The binder covers a stretch of β-strands and neighboring loops on a glyoxalase from Rhodospirillales, a surface that mixes hydrophobic side chains with charged ones. Nothing here is measured: the structures are computed, and every verdict on binding is inferred from them.

Target sequence: MRPSQNYKKYGDPKPIKESTVCMEYVRNFHHAAVSVDDVAVGVQWYTDILSASVLYQDETWALLGIGDTRIALVIPGEHPPHLAFEWSGAGEFGPLVTHRDGSASLYVEDPFGNKIELMEPQN

Starting nanobody: QVQLQESGGGLVQPGGSLRLSCAASGLTSTSNVMSWYRQAPGKERELVATTNTDESWIQYADSVKGRFTISRDNAKNTVSLQMNSLKPEDTAVYYCNLEAFNRNGMDTYWGQGTQVTVSS

The predicted pose of the binder on its target:
């Protein structure tokens, strides 16, 4: 998960080249990030109530495994709440932000203001 | 700089076994998830097995449950995949994946892949 520095609002469907490789797009859910006021309190609740496993925790965010899913707990302002997907066609939505590990992603916003991270899979 | 190196691939007959290893060098994170993915010709890359640092969270693809076992040696930053009862359908390039967590989020790394071929 990466802090959002660049997002693109998708309010209008724009004419996009429909001839491109849509059958070959890889689209996988990666995680949901929800807001908490206190990471340790949130981790305790998810661990106690939903039997979460703690994959990572510091004072600004945590990542939990619950069954085969990932849930992040984030302090708003430090990390934006969002849904994250791996998407091989992410670059068709706009310029990707290349991260220091070479991965690339961008944030978009649905018509209601919810943040969606589109993560291009690395080779 | 984190680098992942897979090893252990090869040619094996149906019913045979292989053990893959992936060593992470340059890793400074103590919280991470390591996974094996595979990609057969003409198919999308798929998750095979995944585990977190202390193996408290482990997942397998349905197609490999009971045949494959993922394990870690954290002193060497190594993840292994023991593959038993191999089938021709397991033929693929197997990739090691690392998600390393830190205060700024998650960094993702991929290995170059190792070929597994199951053929009589």
């Amino acid at each position: 998960m990466r802090p959002s520095q660049n997002y693109k609002k998708y309010g209008d469907p724009k004419p996009i080249k429909e001839s491109t490789v849509c059958m070959e797009y890889v689209r996988n859910f990666h995680h949901a990030a929800v807001s908490v006021d206190d990471v340790a309190v949130g981790v305790q609740w998810y661990t106690d109530i939903l039997s979460a496993s703690v994959l990572y925790q510091d004072e600004t965010w945590a990542l939990l495994g619950i069954g085969d899913t990932r849930i992040a707990l984030v302090i708003p302002g430090e990390h934006p709440p969002h849904l994250a997907f791996e998407w091989s066609g992410a670059g068709e939505f706009g310029p990707l932000v290349t991260h220091r590990d070479g991965s690339a992603s961008l944030y978009v916003e649905d018509p209601f203001g919810n943040k969606i991270e589109l993560m291009e899979p690395q080779n | 700089q984190v680098q992942l190196q897979e090893s252990g691939g090869g040619l094996v007959q149906p019913g045979g076994s292989l053990r893959l290893s992936c060593a992470a060098s340059g890793l400074t994170s103590t919280s991470n998830v390591m996974s094996w993915y595979r990609q057969a010709p003409g198919k999308e890359r798929e998750l095979v097995a995944t585990t977190n640092t202390d193996e408290s969270w482990i997942q397998y693809a349905d197609s490999v449950k009971g045949r494959f076992t993922i394990s870690r040696d954290n002193a060497k930053n190594t993840v292994s995949l023991q593959m038993n009862s191999l089938k021709p359908e397991d033929t693929a390039v197997y990739y090691c994946n690392l998600e390393a967590f830190n205060r700024n989020g998650m960094d993702t790394y991929w290995g170059q892949g190792t070929q597994v071929t199951v053929s009589s």

Residues are numbered sequentially along each chain, not by an antibody scheme. In the starting model, the binder's CDR2 lies against target S53, L55 and R70, while its CDR3 runs from target Y56 and W61 past H30 to D101. Every mutation is in the binder, and each candidate is compared with the baseline, the best design so far.

## Candidate 1

Problem: With N102P+M106Y, is the binder predicted to become less sticky toward the target?

Solution: Yes, far less. In the baseline, binder N102 makes backbone hydrogen bonds to target Y56 and W61, and binder M106 rests against target H30. The variant has no reliable docked arrangement. Proline removes a backbone NH and tyrosine adds bulk, so either could be responsible. The baseline stays.

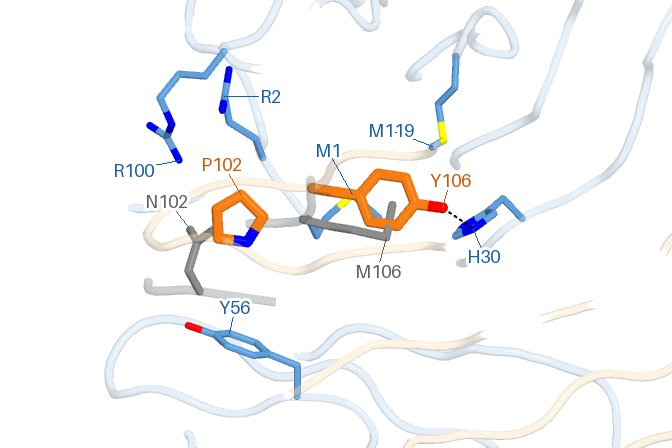
N102P+M106Y near target H30, Y56 and M119, with old side chains gray, new ones orange and target residues blue. Each close-up shows one of several predicted models, with close polar atoms joined by dashes; some don't hold up in repeat predictions, and the text doesn't count them.

## Candidate 2

Problem: Does N104Y make the binder bind better in the model?

Solution: No, predicted binding stays about the same. Binder N104, in CDR3, only grazes target R2, P3, H79 and R100, and tyrosine finds no lasting partner. Little seems to be lost or gained, and the mutation is not kept.

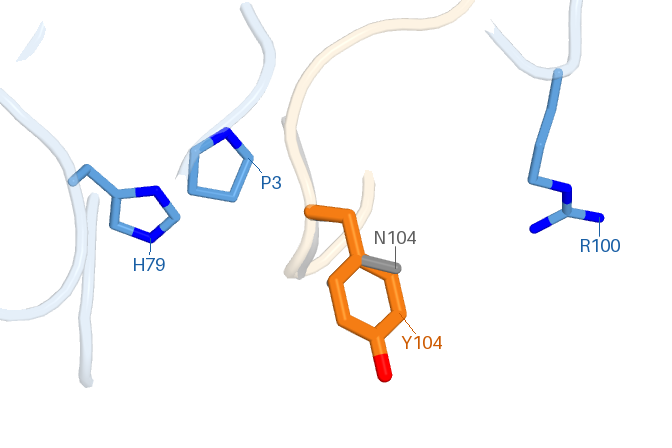
N104Y with target P3, H79 and R100.

## Candidate 3

Problem: How would you describe the predicted impact of E99H on binding?

Solution: Strongly negative, most likely. Binder E99, in CDR3, hydrogen-bonds to target H30 and forms a salt bridge with target R70. With histidine, the complex cannot be modelled with confidence. Histidine lacks the negative charge that pairs with arginine, which probably explains the loss. Glutamate stays.

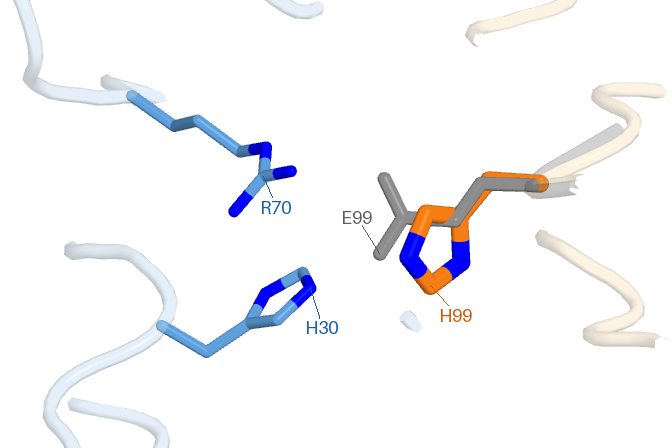
E99H laid onto the baseline's pose, beside target H30 and R70.

## Candidate 4

Problem: Does S31F+R103H cost anything in predicted binding?

Solution: Yes, a great deal, and no dependable complex emerges. Binder S31, in CDR1, touches target Y56. Binder R103 makes backbone hydrogen bonds to target Y56 and H79 and a salt bridge with E59. Phenylalanine may crowd the first site, or histidine may serve the second poorly. Both are dropped.

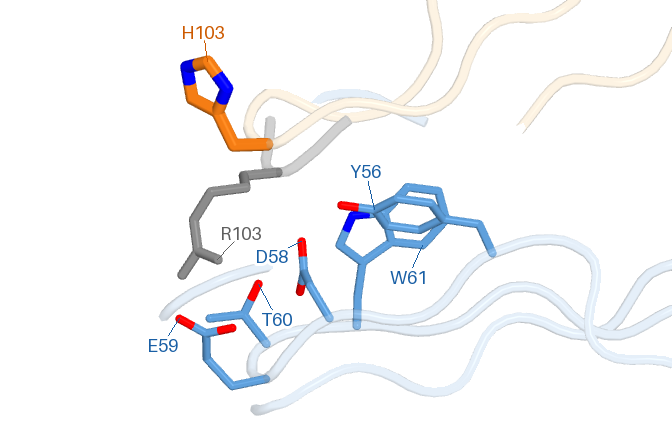
R103H laid onto the baseline's pose, near target Y56, E59 and W61.

## Candidate 5

Problem: Would E99W+G105V be expected to disrupt binding?

Solution: Yes, severely, leaving the binder's placement uncertain. Tryptophan removes the charge that binder E99 offers target R70, echoing E99H. Binder G105 only brushes target M1 and W61, but valine could also restrict the loop's shape. Neither mutation is kept.

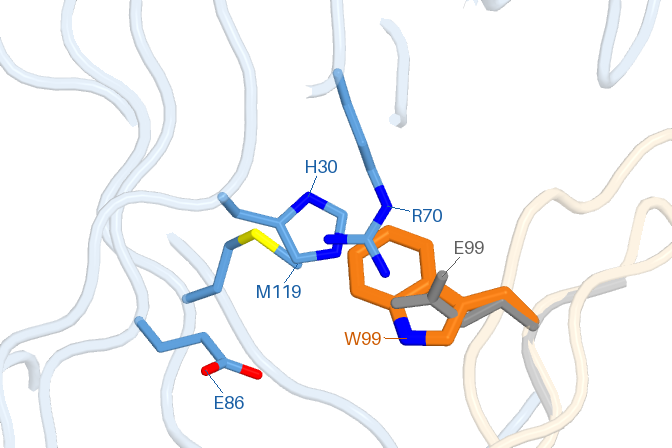
E99W laid onto the baseline's pose, among target H30, R70, E86 and M119.

## Candidate 6

Problem: Briefly, what is predicted for S56G+F101N+Y109Q and binding?

Solution: It impairs binding greatly, with no convincing complex. In the baseline, binder S56 makes a backbone hydrogen bond to target S53, binder F101 nestles among target L55, Y56, W61 and L63, and binder Y109 leans on target D101. Polar asparagine in that hydrophobic patch is a plausible culprit, though it is not tested alone. The baseline stands.

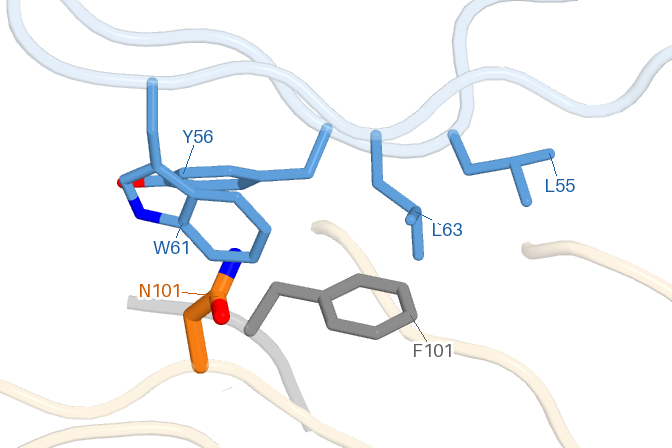
F101N laid onto the baseline's pose, facing target L55, Y56, W61 and L63.

## Candidate 7

Problem: With A100P+F101Y, is the binder predicted to become less sticky?

Solution: Yes, much less, and it no longer docks reliably. Binder A100 has no stable target contact, but proline could distort the backbone between two interface residues, binder E99 and F101. Tyrosine adds a hydroxyl to the ring facing target L55 and L63. This pair cannot separate the effects, and it is discarded.

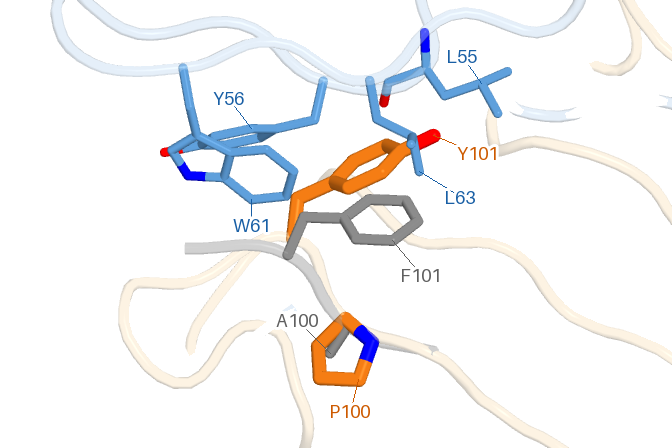
A100P+F101Y laid onto the baseline's pose, near target L55, Y56, W61 and L63.

## Candidate 8

Problem: Does R103Y+N104R make the binder bind better in the model?

Solution: No, it is predicted to bind far worse, with no trustworthy placement. Tyrosine cannot replace the salt bridge from binder R103 to target E59, and the new arginine may sit uncomfortably near target R2 and R100. Either might matter, and both are dropped.

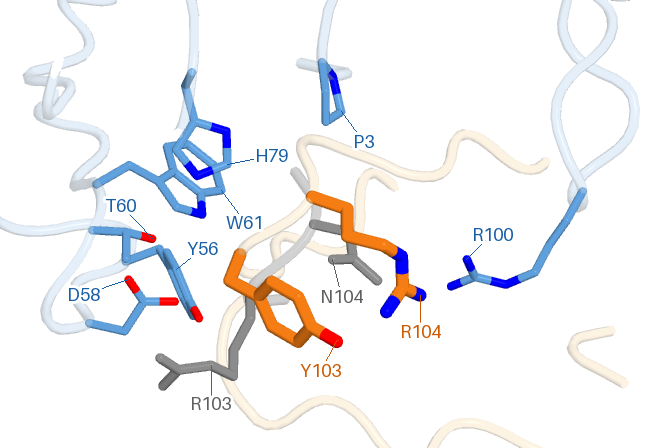
R103Y+N104R laid onto the baseline's pose, near target Y56, W61, H79 and R100.

## Candidate 9

Problem: How would you describe the predicted impact of N104L?

Solution: Very negative, most likely, with the docking left unresolved. The contacts do not explain this, since binder N104 hardly meets the target and tyrosine is tolerated there. A position can apparently matter without making firm contacts. Asparagine stays.

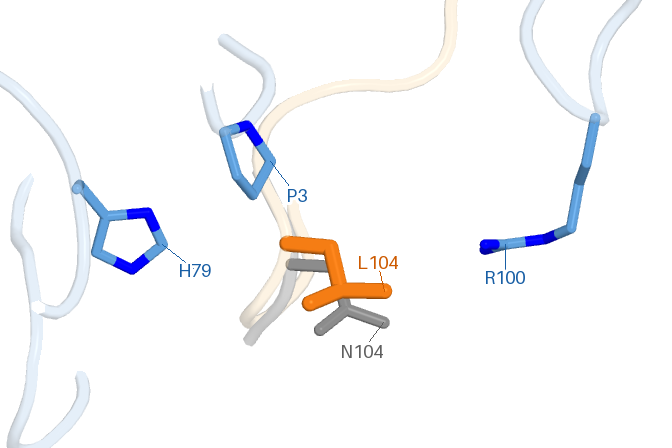
N104L laid onto the baseline's pose, with target P3, H79 and R100.

## Candidate 10

Problem: Does S56V+D107E cost anything in predicted binding?

Solution: Yes, the loss is large, and no credible complex forms. Binder D107 makes a salt bridge with target R100 while lying near the like-charged target D101. Glutamate keeps the charge but extends its reach. Valine adds branching where the backbone of binder S56 bonds to target S53. The cause is unclear, and the baseline stays.

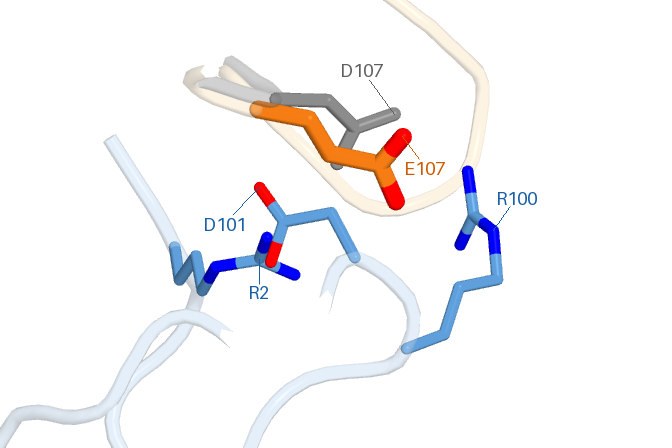
D107E laid onto the baseline's pose, beside target R2, R100 and D101.

## Candidate 11

Problem: Would E55R+F101Y+M106I be expected to disrupt binding?

Solution: No, it enhances predicted binding, and all three mutations enter the baseline. Binder position 55, in CDR2, has no persistent contact before or after. Binder Y101 keeps target L55, Y56 and L63 but leaves W61. Binder I106 now meets target W61, where methionine met H30, and adds a backbone hydrogen bond to target R2. The salt bridge from binder D107 to target R100 disappears.

No single mutation can claim the gain. Since tyrosine is tolerated here, proline becomes the likelier problem in candidate 7.

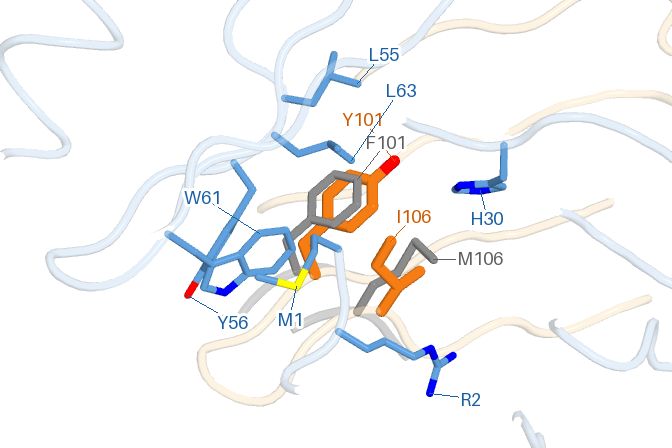
F101Y and M106I with target R2, H30, L55, Y56, W61 and L63.

## Candidate 12

Problem: Briefly, what is predicted for A100S+T108F and binding?

Solution: It improves binding, and both mutations are carried forward. Binder position 100 still has no regular partner. Binder T108 by now makes a backbone hydrogen bond to target Q122. Phenylalanine bonds to that residue backbone to backbone and also lies against target M119, E120 and P121. Binder Y109 gains target Q122 and N123, while binder D107 and W110 lose contacts. The larger hydrophobic side chain probably helps, though serine's share is unknown.

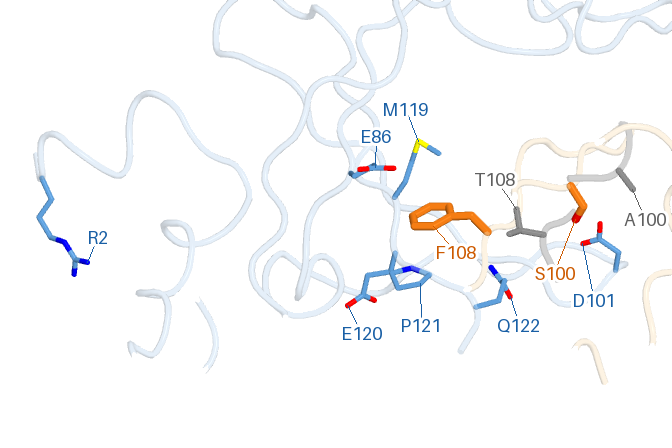
A100S+T108F with target M119, E120, P121 and Q122.

## Candidate 13

Problem: With R103E+G105R+F108L, is the binder predicted to become less sticky?

Solution: No, it is about equally sticky, so the baseline stays. Binder E103 gives up the salt bridge with target E59 but keeps the backbone hydrogen bonds to Y56 and W61. Binder R105 reaches target A104. Binder L108 retains target M119 and the backbone bond with Q122, trading E120 and P121 for E86. The salt bridge thus looks dispensable here, although new contacts may compensate for it.

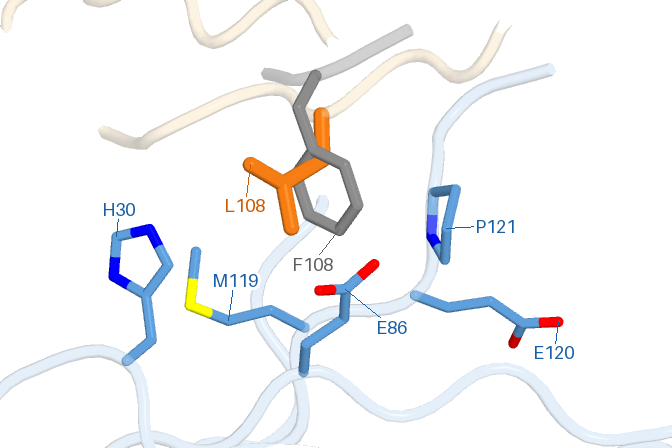
F108L with target H30, E86, M119 and P121.

## Candidate 14

Problem: Does I106F make the binder bind better in the model?

Solution: No, predicted binding is worse. Binder I106 sits against target W61 and M119. Phenylalanine keeps W61, leaves M119 and reaches H30, H31 and L63. Meanwhile, binder F108 loses target E120 and its backbone bond with Q122. The ring seems to win its contacts by displacing a neighbor, so isoleucine stays.

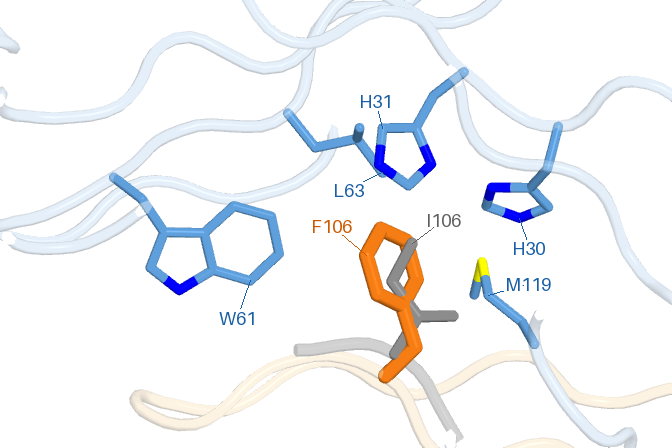
I106F among target H30, H31, W61, L63 and M119.

## Candidate 15

Problem: How would you describe the predicted impact of S31D+Y101L?

Solution: Sharply negative, most likely, with no well-defined complex. Aspartate puts a charge where binder S31 touches target Y56. Leucine stays hydrophobic but changes the shape that binder Y101 presents to target L55, Y56 and L63. The blame cannot be divided, and neither is kept.

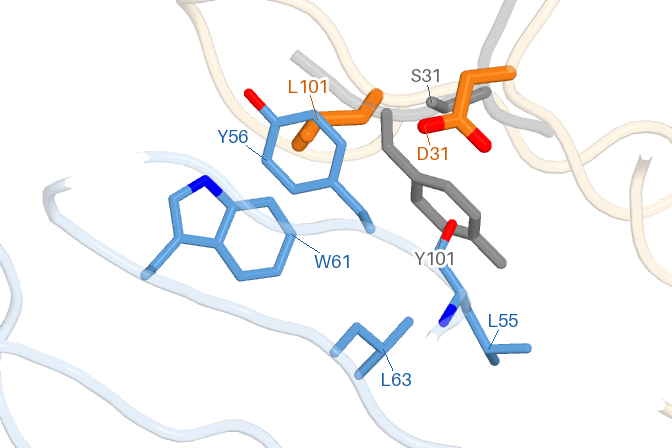
S31D+Y101L laid onto the baseline's pose, near target L55, Y56, W61 and L63.

## Candidate 16

Problem: Does S100A+I106M+F108V cost anything in predicted binding?

Solution: Yes, binding drops, and the baseline stands. Binder position 100 remains without stable contacts. Binder M106 returns to target H30, giving up W61 and M119. Binder V108 makes backbone hydrogen bonds to target D101 and Q122 but no longer covers M119, E120 and P121. Lost hydrophobic contact at 106 and 108 is a reasonable explanation, though no mutation is isolated.

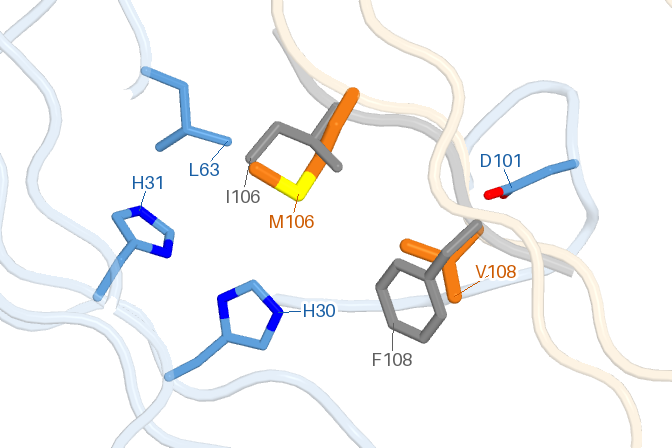
I106M and F108V near target H30, H31, L63 and D101, with the baseline binder laid onto the new pose.

## Candidate 17

Problem: Would W57I+N104V be expected to disrupt binding?

Solution: Yes, badly. Binder W57, in CDR2, spans target S53, L55, G65, D68 and R70 and hydrogen-bonds to the backbone of G67. Isoleucine, smaller and without a side-chain donor, keeps only S53 and L55. Nearby, binder N52 and S56 lose their contacts too. Binder position 104 shifts from target H99 to D101. Losing tryptophan probably hurts, but N104L warns that valine may contribute. Both are dropped.

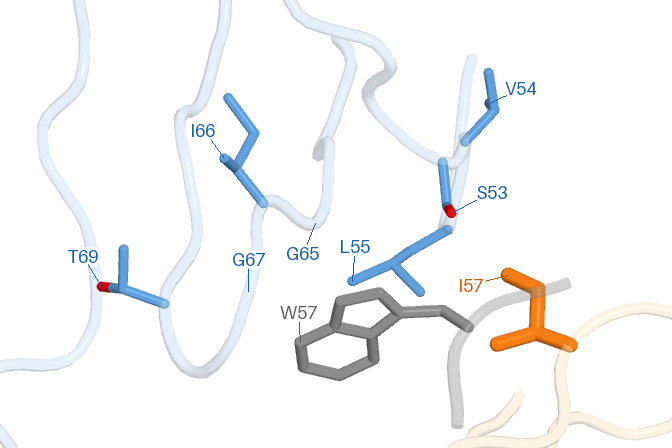
W57I with target S53, L55, G65 and G67.

## Candidate 18

Problem: Briefly, what is predicted for Y101I and binding?

Solution: It improves binding and is kept. Binder Y101 touches target L55, Y56 and L63, whereas isoleucine touches L55, Y56 and W61. Binder N104 gains a backbone hydrogen bond to target R100, and binder D107 is no longer close to the like-charged target D101. This patch evidently needs no aromatic ring, and the compact side chain may let CDR3 settle better. Leucine, tried only alongside S31D, remains an open question.

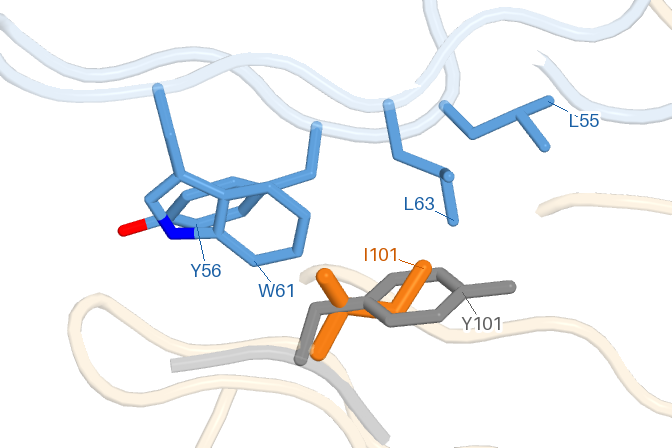
Y101I against target L55, Y56, W61 and L63.

## What this target wants

The best design is candidate 18, which carries E55R+A100S+F101I+M106I+T108F. Its modelled interface is confident, and it is predicted to bind far better than the starting nanobody.

Final sequence: QVQLQESGGGLVQPGGSLRLSCAASGLTSTSNVMSWYRQAPGKERELVATTNTDRSWIQYADSVKGRFTISRDNAKNTVSLQMNSLKPEDTAVYYCNLESINRNGIDFYWGQGTQVTVSS

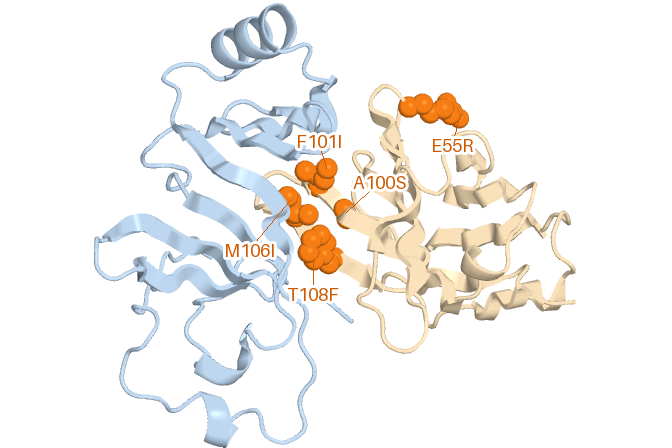
The whole final complex, with the target pale blue, the binder pale orange and side chains that differ from the start as orange spheres.

The predictions favor hydrophobic side chains of suitable shape along CDR3. At binder 101, facing target L55, Y56 and W61, isoleucine does better than tyrosine. At binder 106, facing target W61, L63 and M119, isoleucine does better than phenylalanine. At binder 108, they favor phenylalanine, or perhaps leucine, against target M119, with a backbone bond to Q122.

They also favor keeping binder E99, whose carboxylate serves target H30 and R70, and probably binder W57, with its broad ring and bond to target G67. The backbone of binder 102 and 103 stays bonded to the target's Y56 to W61 stretch, while the charge at 103 appears negotiable. Binder R55 and S100 have no demonstrated role of their own.

The clearest substitutions to avoid are histidine at binder 99, leucine at 104 and phenylalanine at 106. Prolines at binder 100 or 102, changes at 31 or 56, and asparagine at 101 also look risky, though they lower predicted binding only in combinations that leave the cause unsettled.